Mutating a nanobody against glyoxalase

Glyoxalase target: MTDVSLITYTVTDLAAAKRFFGELIGAEPYADMPGYVGYRSGEIEIGLVPNAAKSEPDALPYWTVRDIAASVHALVDAGGTIVQEIRDVGYGLLVASVQDPNGAIVGLRQPPG

Starting nanobody: QVQLQESGGGLVQTGGSLRLSCKASGRTSSINAMAWSRQAPGKQREFVASIIAINDYTYYSGSVKGRFTVSRDNAKETVYLQMNDLKPEDSAVYYCAASRLAGAGDKLEAYDYWGRGTQVTVSS

Co-folded model of the target and the binder:
Amino acid sequence: MTDVSLITYTVTDLAAAKRFFGELIGAEPYADMPGYVGYRSGEIEIGLVPNAAKSEPDALPYWTVRDIAASVHALVDAGGTIVQEIRDVGYGLLVASVQDPNGAIVGLRQPPG
Amino acid sequence: QVQLQESGGGLVQTGGSLRLSCKASGRTSSINAMAWSRQAPGKQREFVASIIAINDYTYYSGSVKGRFTVSRDNAKETVYLQMNDLKPEDSAVYYCAASRLAGAGDKLEAYDYWGRGTQVTVSS
């Protein structure tokens, strides 16, 4: 059971992004902090992440997987290149990212437990 | 079913330090963010500090920023609150909270699970 559950947007102007995505989504954020703004849009979470050094916008879809090590291995066998190694980002939540042969990047998340 | 257990509260002198712990147990696979809140007698529960997994972002209320530090131990499924330079106005019951939302932070309404609390009393 593998679904996109979160899309993060790296933004250089958080206030402008909040106005734009607030209008697009039509909802108040569930979190509104200087370092992260979060919205729910149906079954998906939309996260705005400030990064003043980034010169290009970056949208990263995260796919929830049951076994991240197996998923990374399968994607590499299918021609992928690891961009971010598996790491624990808190509470046993594991993340990684893999680039497809054409340059598209996907994120992977394995929930704790 | 998620259970949150706070510990580490107690009586401390003004200027002192305490370290609170919150251990999560049960079906912890549904937990993506954790936070601390507090409630003093006669006051509304207020946000204290949070840590989100997306970018290890920590966020603090203005009243505790610079004095309190939230951290985690992933191997033990535990979140800590280091409280330094404690003041009498920090006296409260401190509650641990957890959320299924990936970036839950400053808004207490975003938290799904709550602990029973641990009392912190700061004497003058």
């Amino acid at each position: 059971m593998t679904d996109v559950s979160l899309i993060t947007y790296t933004v250089t102007d958080l206030a402008a992004a909040k106005r734009f995505f607030g209008e697009l989504i039509g909802a108040e954020p569930y979190a509104d902090m200087p370092g992260y703004v979060g919205y729910r849009s149906g079954e998906i979470e939309i996260g705005l992440v400030p990064n003043a050094a980034k010169s290009e916008p970056d949208a990263l879809p995260y796919w929830t997987v049951r076994d991240i090590a197996a998923s990374v291995h399968a994607l590499v066998d299918a021609g992928g290149t690891i961009v971010q190694e598996i790491r624990d980002v808190g509470y046993g939540l594991l993340v990684a990212s893999v680039q497809d042969p054409n340059g598209a990047i996907v994120g992977l998340r394995q929930p704790p437990g | 079913q998620v259970q949150l257990q706070e510990s580490g509260g107690g009586l401390v002198q003004t200027g002192g330090s305490l370290r609170l712990s919150c251990k999560a147990s049960g079906r912890t696979s549904s937990i993506n963010a954790m936070a601390w809140s507090r409630q003093a007698p006669g006051k509304q529960r207020e946000f204290v500090a949070s840590i989100i997994a997306i970018n290890d972002y920590t966020y603090y209320s203005g009243s505790v920023k610079g004095r309190f530090t939230v951290s985690r131990d992933n191997a033990k499924e535990t979140v800590y609150l280091q409280m330094n330079d404690l003041k009498p106005e920090d006296s409260a019951v401190y509650y641990c909270a957890a959320s299924r939302l990936a970036g839950a932070g400053d808004k207490l309404e975003a938290y799904d699970y709550w602990g029973r609390g641990t009392q912190v009393t700061v004497s003058s």

The site spans strands and loops of the target. The binder's CDR1 loop meets target Tyr91, Arg109 and Pro112, CDR2 lies along target Met33 to Tyr36, and CDR3 reaches target Tyr30, Asp32 and Glu45. The framework touches target Asp88 to Tyr91.

All structures and binding effects here are computed, not measured. Numbering runs sequentially along each chain, without an antibody scheme, and residues are the binder's unless marked as the target's. Each variant is made from, and compared with, the best design so far.

Problem: Asp56 grazes target Val89, while Asp106 packs against target Asp32 and Met33 and hydrogen-bonds to the former's backbone. Is predicted binding lower or higher after Asp56Glu/Asp106Glu?

Solution: Neither; essentially the same, so the starting design stays. Glu56 forms a salt bridge with target Arg87, but Glu106 has no steady contact, and the effects may cancel.

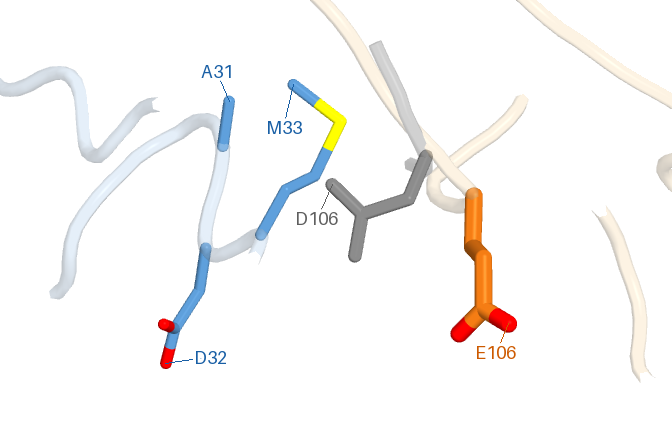
Asp106Glu beside target Asp32 and Met33, with the old side chain gray, the new orange and target residues blue. Only one of the repeated predictions is pictured each time, with dashes for its possible hydrogen bonds; the text follows the consensus of the predictions, so the two can differ.

Problem: Tyr57 in CDR2 rests on target Met33 and Gly35, hydrogen-bonding to the glycine's backbone. Would the Tyr57Trp variant bind less well?

Solution: Yes, less well, by prediction. No reliable pose emerges; the larger ring, lacking a hydroxyl, may be unable to keep that bond.

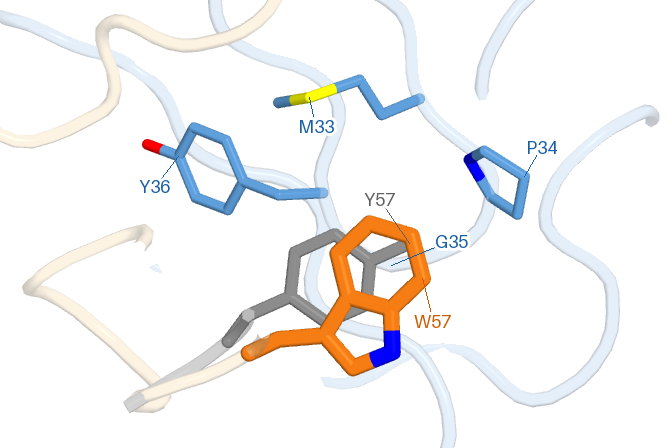
Tyr57Trp beside target Met33 to Tyr36.

Problem: Gly105 in CDR3 brushes target Ala31 and Met33. Does Gly105Ile leave binding intact?

Solution: No, it impairs predicted binding. The new contacts are uncertain, but the loop may need glycine's flexibility or small size here.

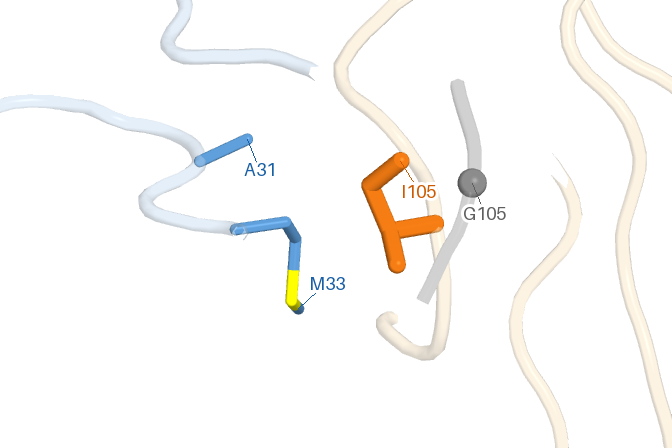
Gly105Ile beside target Ala31 and Met33.

Problem: Ile52 contacts target Tyr36, and Tyr57 target Met33 and Gly35. Does Ile52Leu/Tyr57Ala do anything to binding at all?

Solution: Yes, it is predicted to weaken it. The pose is unclear; losing tyrosine's ring is a plausible cause, though either mutation could contribute.

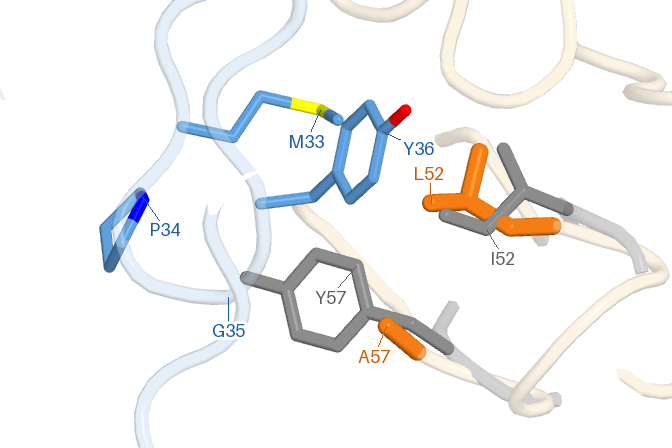
Ile52Leu/Tyr57Ala beside target Met33 to Tyr36.

Problem: Tyr57 offers target Met33 and Gly35 an aromatic ring. Does Tyr57Arg strengthen or weaken the complex?

Solution: It weakens the modelled complex, leaving the pose in doubt. A flexible, charged chain probably replaces the ring's packing poorly.

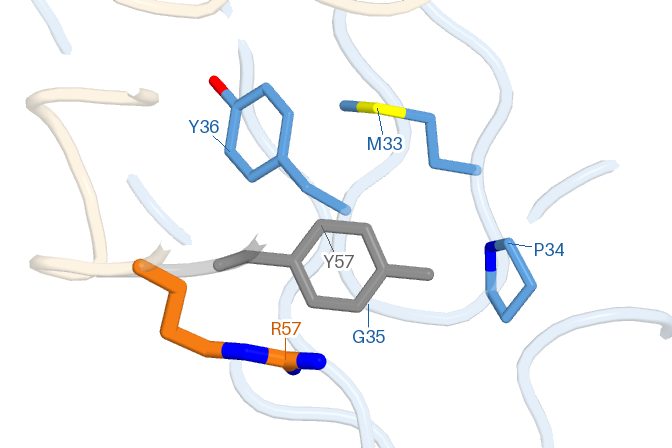
Tyr57Arg beside target Met33 to Tyr36.

Problem: The backbone of Gly103 in CDR3 hydrogen-bonds to target Tyr30. Is predicted binding lower or higher after Gly103His?

Solution: Lower. There is no dependable pose, but a rigid ring may be hard to accommodate here.

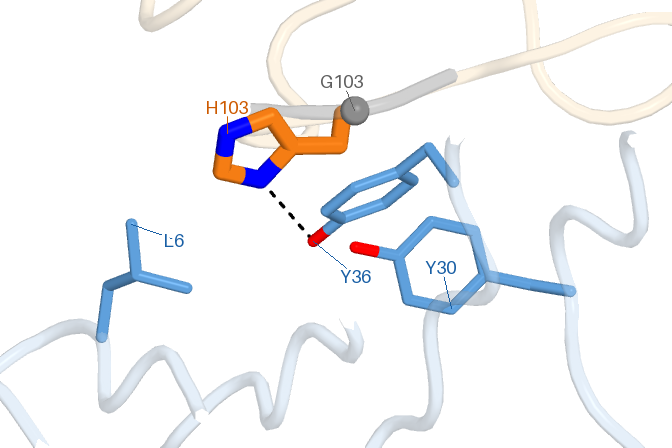
Gly103His beside target Leu6, Tyr30 and Tyr36.

Problem: Arg100 in CDR3 scarcely reaches target Glu45. Would the Arg100Tyr variant bind less well?

Solution: No, about as well in the prediction, and it is not kept. Tyr100 only skims target Arg40 and Glu45, suggesting a peripheral position.

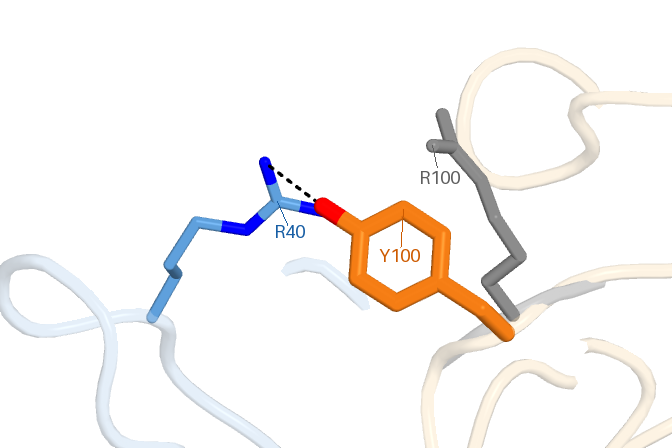
Arg100Tyr beside target Arg40.

Problem: Ile52 leans on target Tyr36, and Arg100 grazes target Glu45. Does Ile52Tyr/Arg100Asn leave binding intact?

Solution: No, computed binding suffers. Tyr52 might crowd the target, but the pose is uncertain and neither mutation is tested alone.

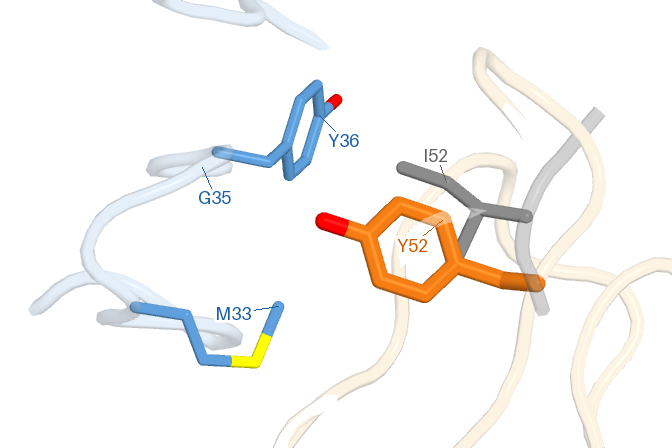
Ile52Tyr beside target Met33, Gly35 and Tyr36.

Problem: Gly103 meets target Tyr30 through its backbone. Does Gly103Trp do anything to binding at all?

Solution: Yes, it weakens predicted binding. The contacts cannot be trusted; as with histidine, the ring probably fits poorly.

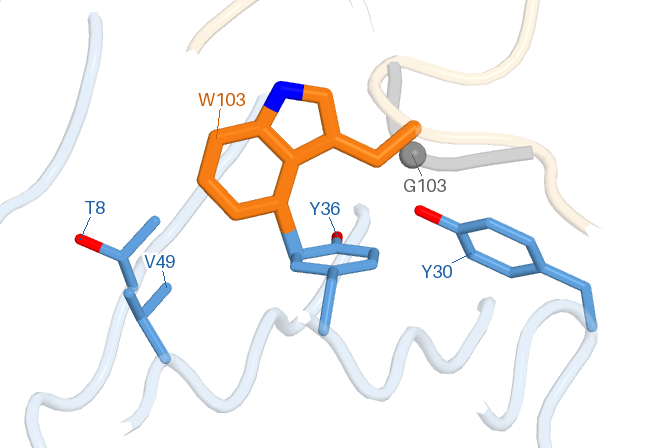
Gly103Trp beside target Thr8, Tyr30, Tyr36 and Val49.

Problem: Gly103 hydrogen-bonds to target Tyr30, and Asp106 to target Asp32. Does Gly103Leu/Asp106Lys strengthen or weaken the complex?

Solution: It greatly weakens the modelled complex. No clear pose results, perhaps because two CDR3 attachments are disturbed together.

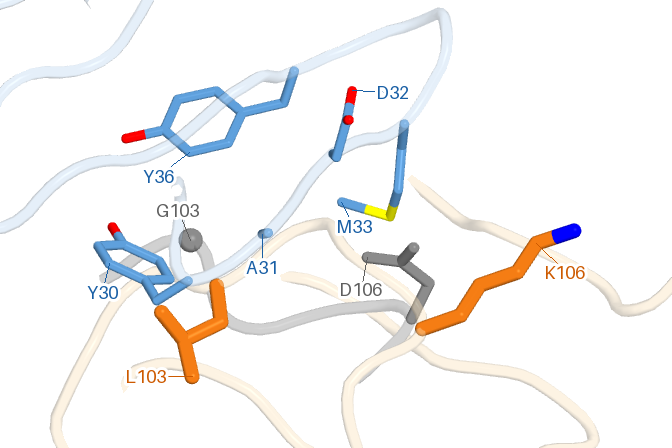
Gly103Leu/Asp106Lys laid onto the earlier pose, beside target Tyr30, Asp32 and Met33.

Problem: Ala53 in CDR2 sits against target Val89. Is predicted binding lower or higher after Ala53Phe?

Solution: Much higher, and this becomes the best design so far. Phe53 packs against target Gly90 and Tyr91, and Thr28 also reaches that tyrosine. Ile54 leaves target Leu6 and Tyr36 for target Tyr62 and gains a backbone hydrogen bond to target Arg87. The broad ring likely covers surface that a methyl group cannot, reseating CDR2.

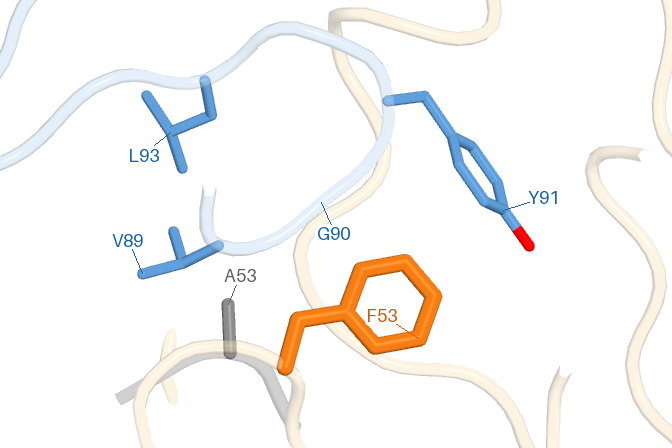
Ala53Phe beside target Val89, Gly90, Tyr91 and Leu93.

Problem: Thr28 in CDR1 now contacts target Tyr91. Would the Thr28His variant bind less well?

Solution: No, it is expected to bind better, and it is kept. His28 merely brushes target Pro112 and Gly113, but framework Asn74 gains hydrogen bonds to target Asp88 and Tyr91, so the benefit may be indirect.

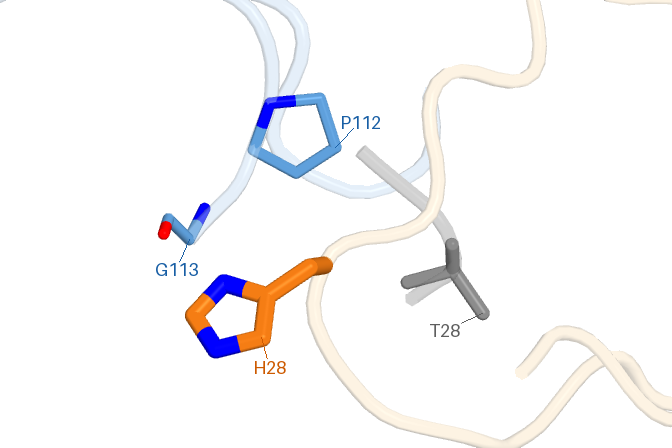
Thr28His beside target Pro112 and Gly113, with the old binder laid onto the new pose.

Problem: Tyr59 in CDR2 covers target Met33 and Pro34. Does Tyr59Glu leave binding intact?

Solution: No, it severely impairs predicted binding. Glu59 retains only target Met33, and Tyr57 loses its bond to target Gly35. A carboxylate probably suits this nonpolar patch badly.

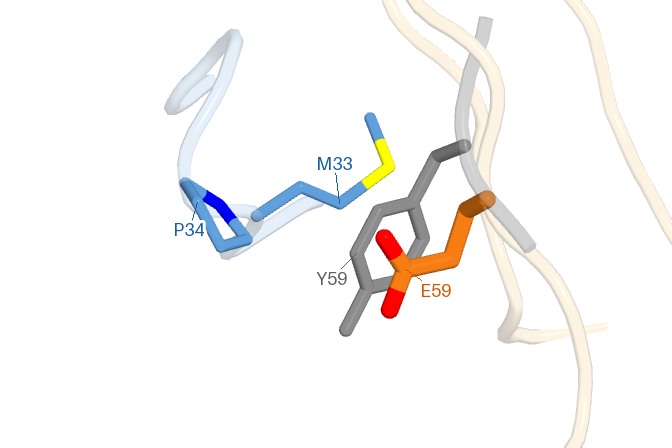
Tyr59Glu beside target Met33 and Pro34.

Problem: Tyr57 now touches target Met33, Gly35 and Tyr36, and Asp106 holds target Asp32 and Met33. Does Tyr57Phe/Asp106Ser do anything to binding at all?

Solution: Yes, it weakens computed binding. Phe57 packs along target Met33 to Gly35 but has no hydroxyl to bond with, Ser106 makes no lasting contact, and Gly103 loses its bond to target Tyr30. The missing hydrogen bonds may together explain the drop.

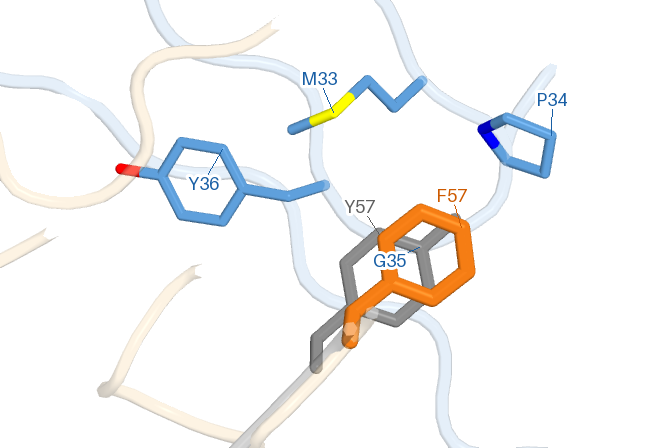
Tyr57Phe beside target Met33 to Tyr36.

Problem: Tyr57 lies on target Met33, Gly35 and Tyr36, and Leu101 in CDR3 on target Tyr30, Arg40 and Glu45. Does Tyr57Ile/Leu101Val strengthen or weaken the complex?

Solution: It sharply weakens the predicted complex. The pose is unresolved, but shorter, beta-branched side chains may lose packing at both patches.

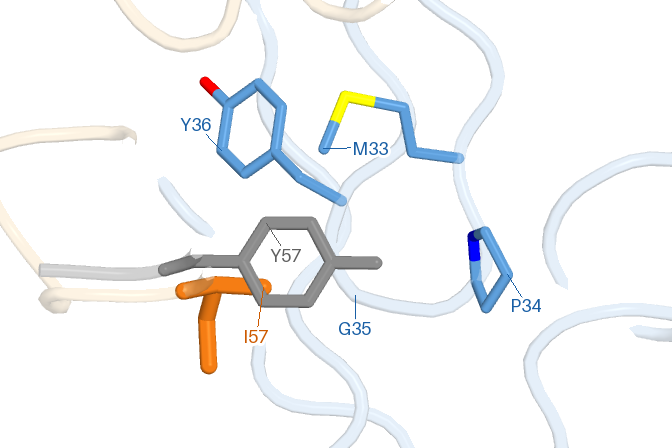
Tyr57Ile beside target Met33 to Tyr36.

Problem: Ala104 in CDR3 lightly touches target Tyr30, Ala31 and Met33. Is predicted binding lower or higher after Ala104Met?

Solution: Much lower. Met104 makes the same faint contacts, which do not explain the drop. Asn74 loses a bond to target Asp88, so the added bulk might shift the binder.

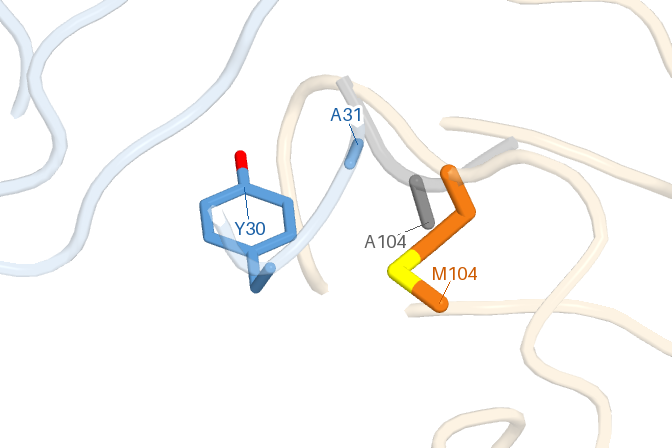
Ala104Met beside target Tyr30 and Ala31.

Problem: In CDR1, Ser29 grazes target Pro112, and Ser30 target Pro111 and Pro112. Would the Ser29Pro/Ser30Glu variant bind less well?

Solution: No, it is predicted to bind better, and both mutations are kept. Glu30 forms a salt bridge with target Arg109 and packs against target Leu93 and Pro111, while Pro29 still only grazes target Pro112. Charge pairing and a stiffer loop may both help; their shares are unknown.

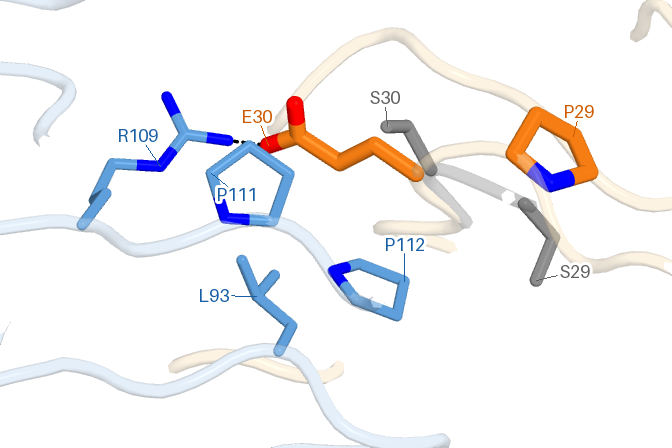
Ser29Pro/Ser30Glu beside target Leu93, Arg109, Pro111 and Pro112.

Problem: Phe53 covers target Gly90 and Tyr91, and Gly103 bonds to target Tyr30. Does Phe53Ile/Gly103Ser leave binding intact?

Solution: No, modelled binding falls steeply. Ile53 contacts target Val89 and Tyr91, and Ser103 hydrogen-bonds to target Glu45, but the backbone bonds from Ile54 to target Arg87 and from Glu77 to target Tyr91 disappear. Removing the ring may undo its earlier benefit, though serine could also contribute.

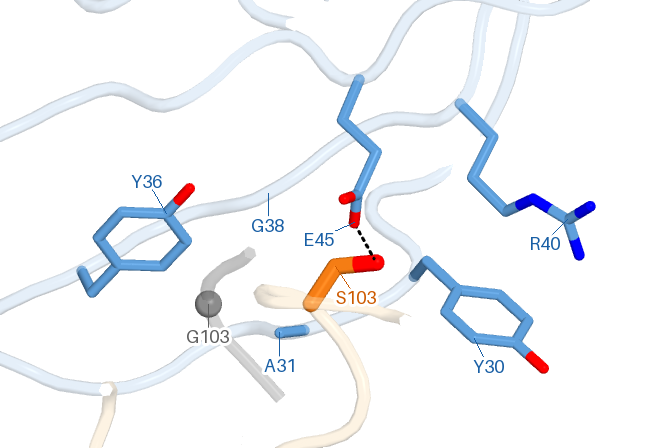
Gly103Ser beside target Tyr30, Gly38 and Glu45.

Problem: Gly103 has only its backbone bond to target Tyr30. Does Gly103Asn do anything to binding at all?

Solution: Not really; it is predicted to be neutral and is not kept. Asn103 preserves that bond and adds others to target Tyr30, Tyr36 and the backbone of target Ile46, while Asp106 loses its packing against target Asp32. The new bonds may just repay the cost of burying an amide.

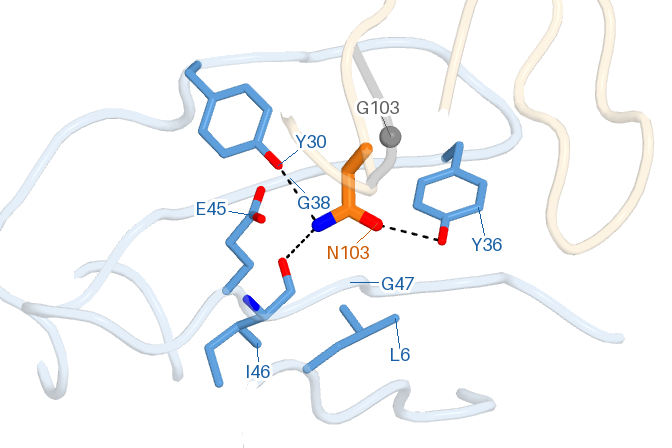
Gly103Asn beside target Tyr30, Tyr36, Gly38 and Ile46.

The best design overall carries Thr28His/Ser29Pro/Ser30Glu/Ala53Phe. Its interface is modelled with confidence, and it is predicted to bind far better than the start.

Final nanobody: QVQLQESGGGLVQTGGSLRLSCKASGRHPEINAMAWSRQAPGKQREFVASIIFINDYTYYSGSVKGRFTVSRDNAKETVYLQMNDLKPEDSAVYYCAASRLAGAGDKLEAYDYWGRGTQVTVSS

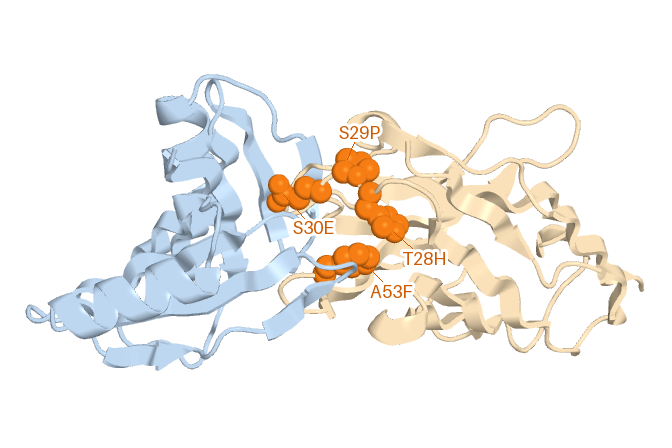
The final complex, with the target pale blue, the binder pale orange and side chains that differ from the start as orange spheres.

The predictions favor an aromatic Phe53 against target Gly90 and Tyr91, a stretch that framework Arg72, Asn74 and Glu77 hold through hydrogen bonds. In CDR1 they favor His28, and Pro29 together with an acidic Glu30 facing target Arg109. Along target Met33 to Gly35 they favor Tyr57, with its ring and hydroxyl, and an aromatic Tyr59. The best design also keeps the nonpolar Ile52 and Leu101 for packing and the short Asp106 for bonding to the target backbone, although these are only mutated alongside other positions.

The predictions argue against arginine or tryptophan at binder position 57, glutamate at 59, and bulky side chains at 103 to 105. Position 103 tolerates a hydrogen-bonding asparagine, but no variant in that stretch improves on the small Gly103, Ala104 and Gly105.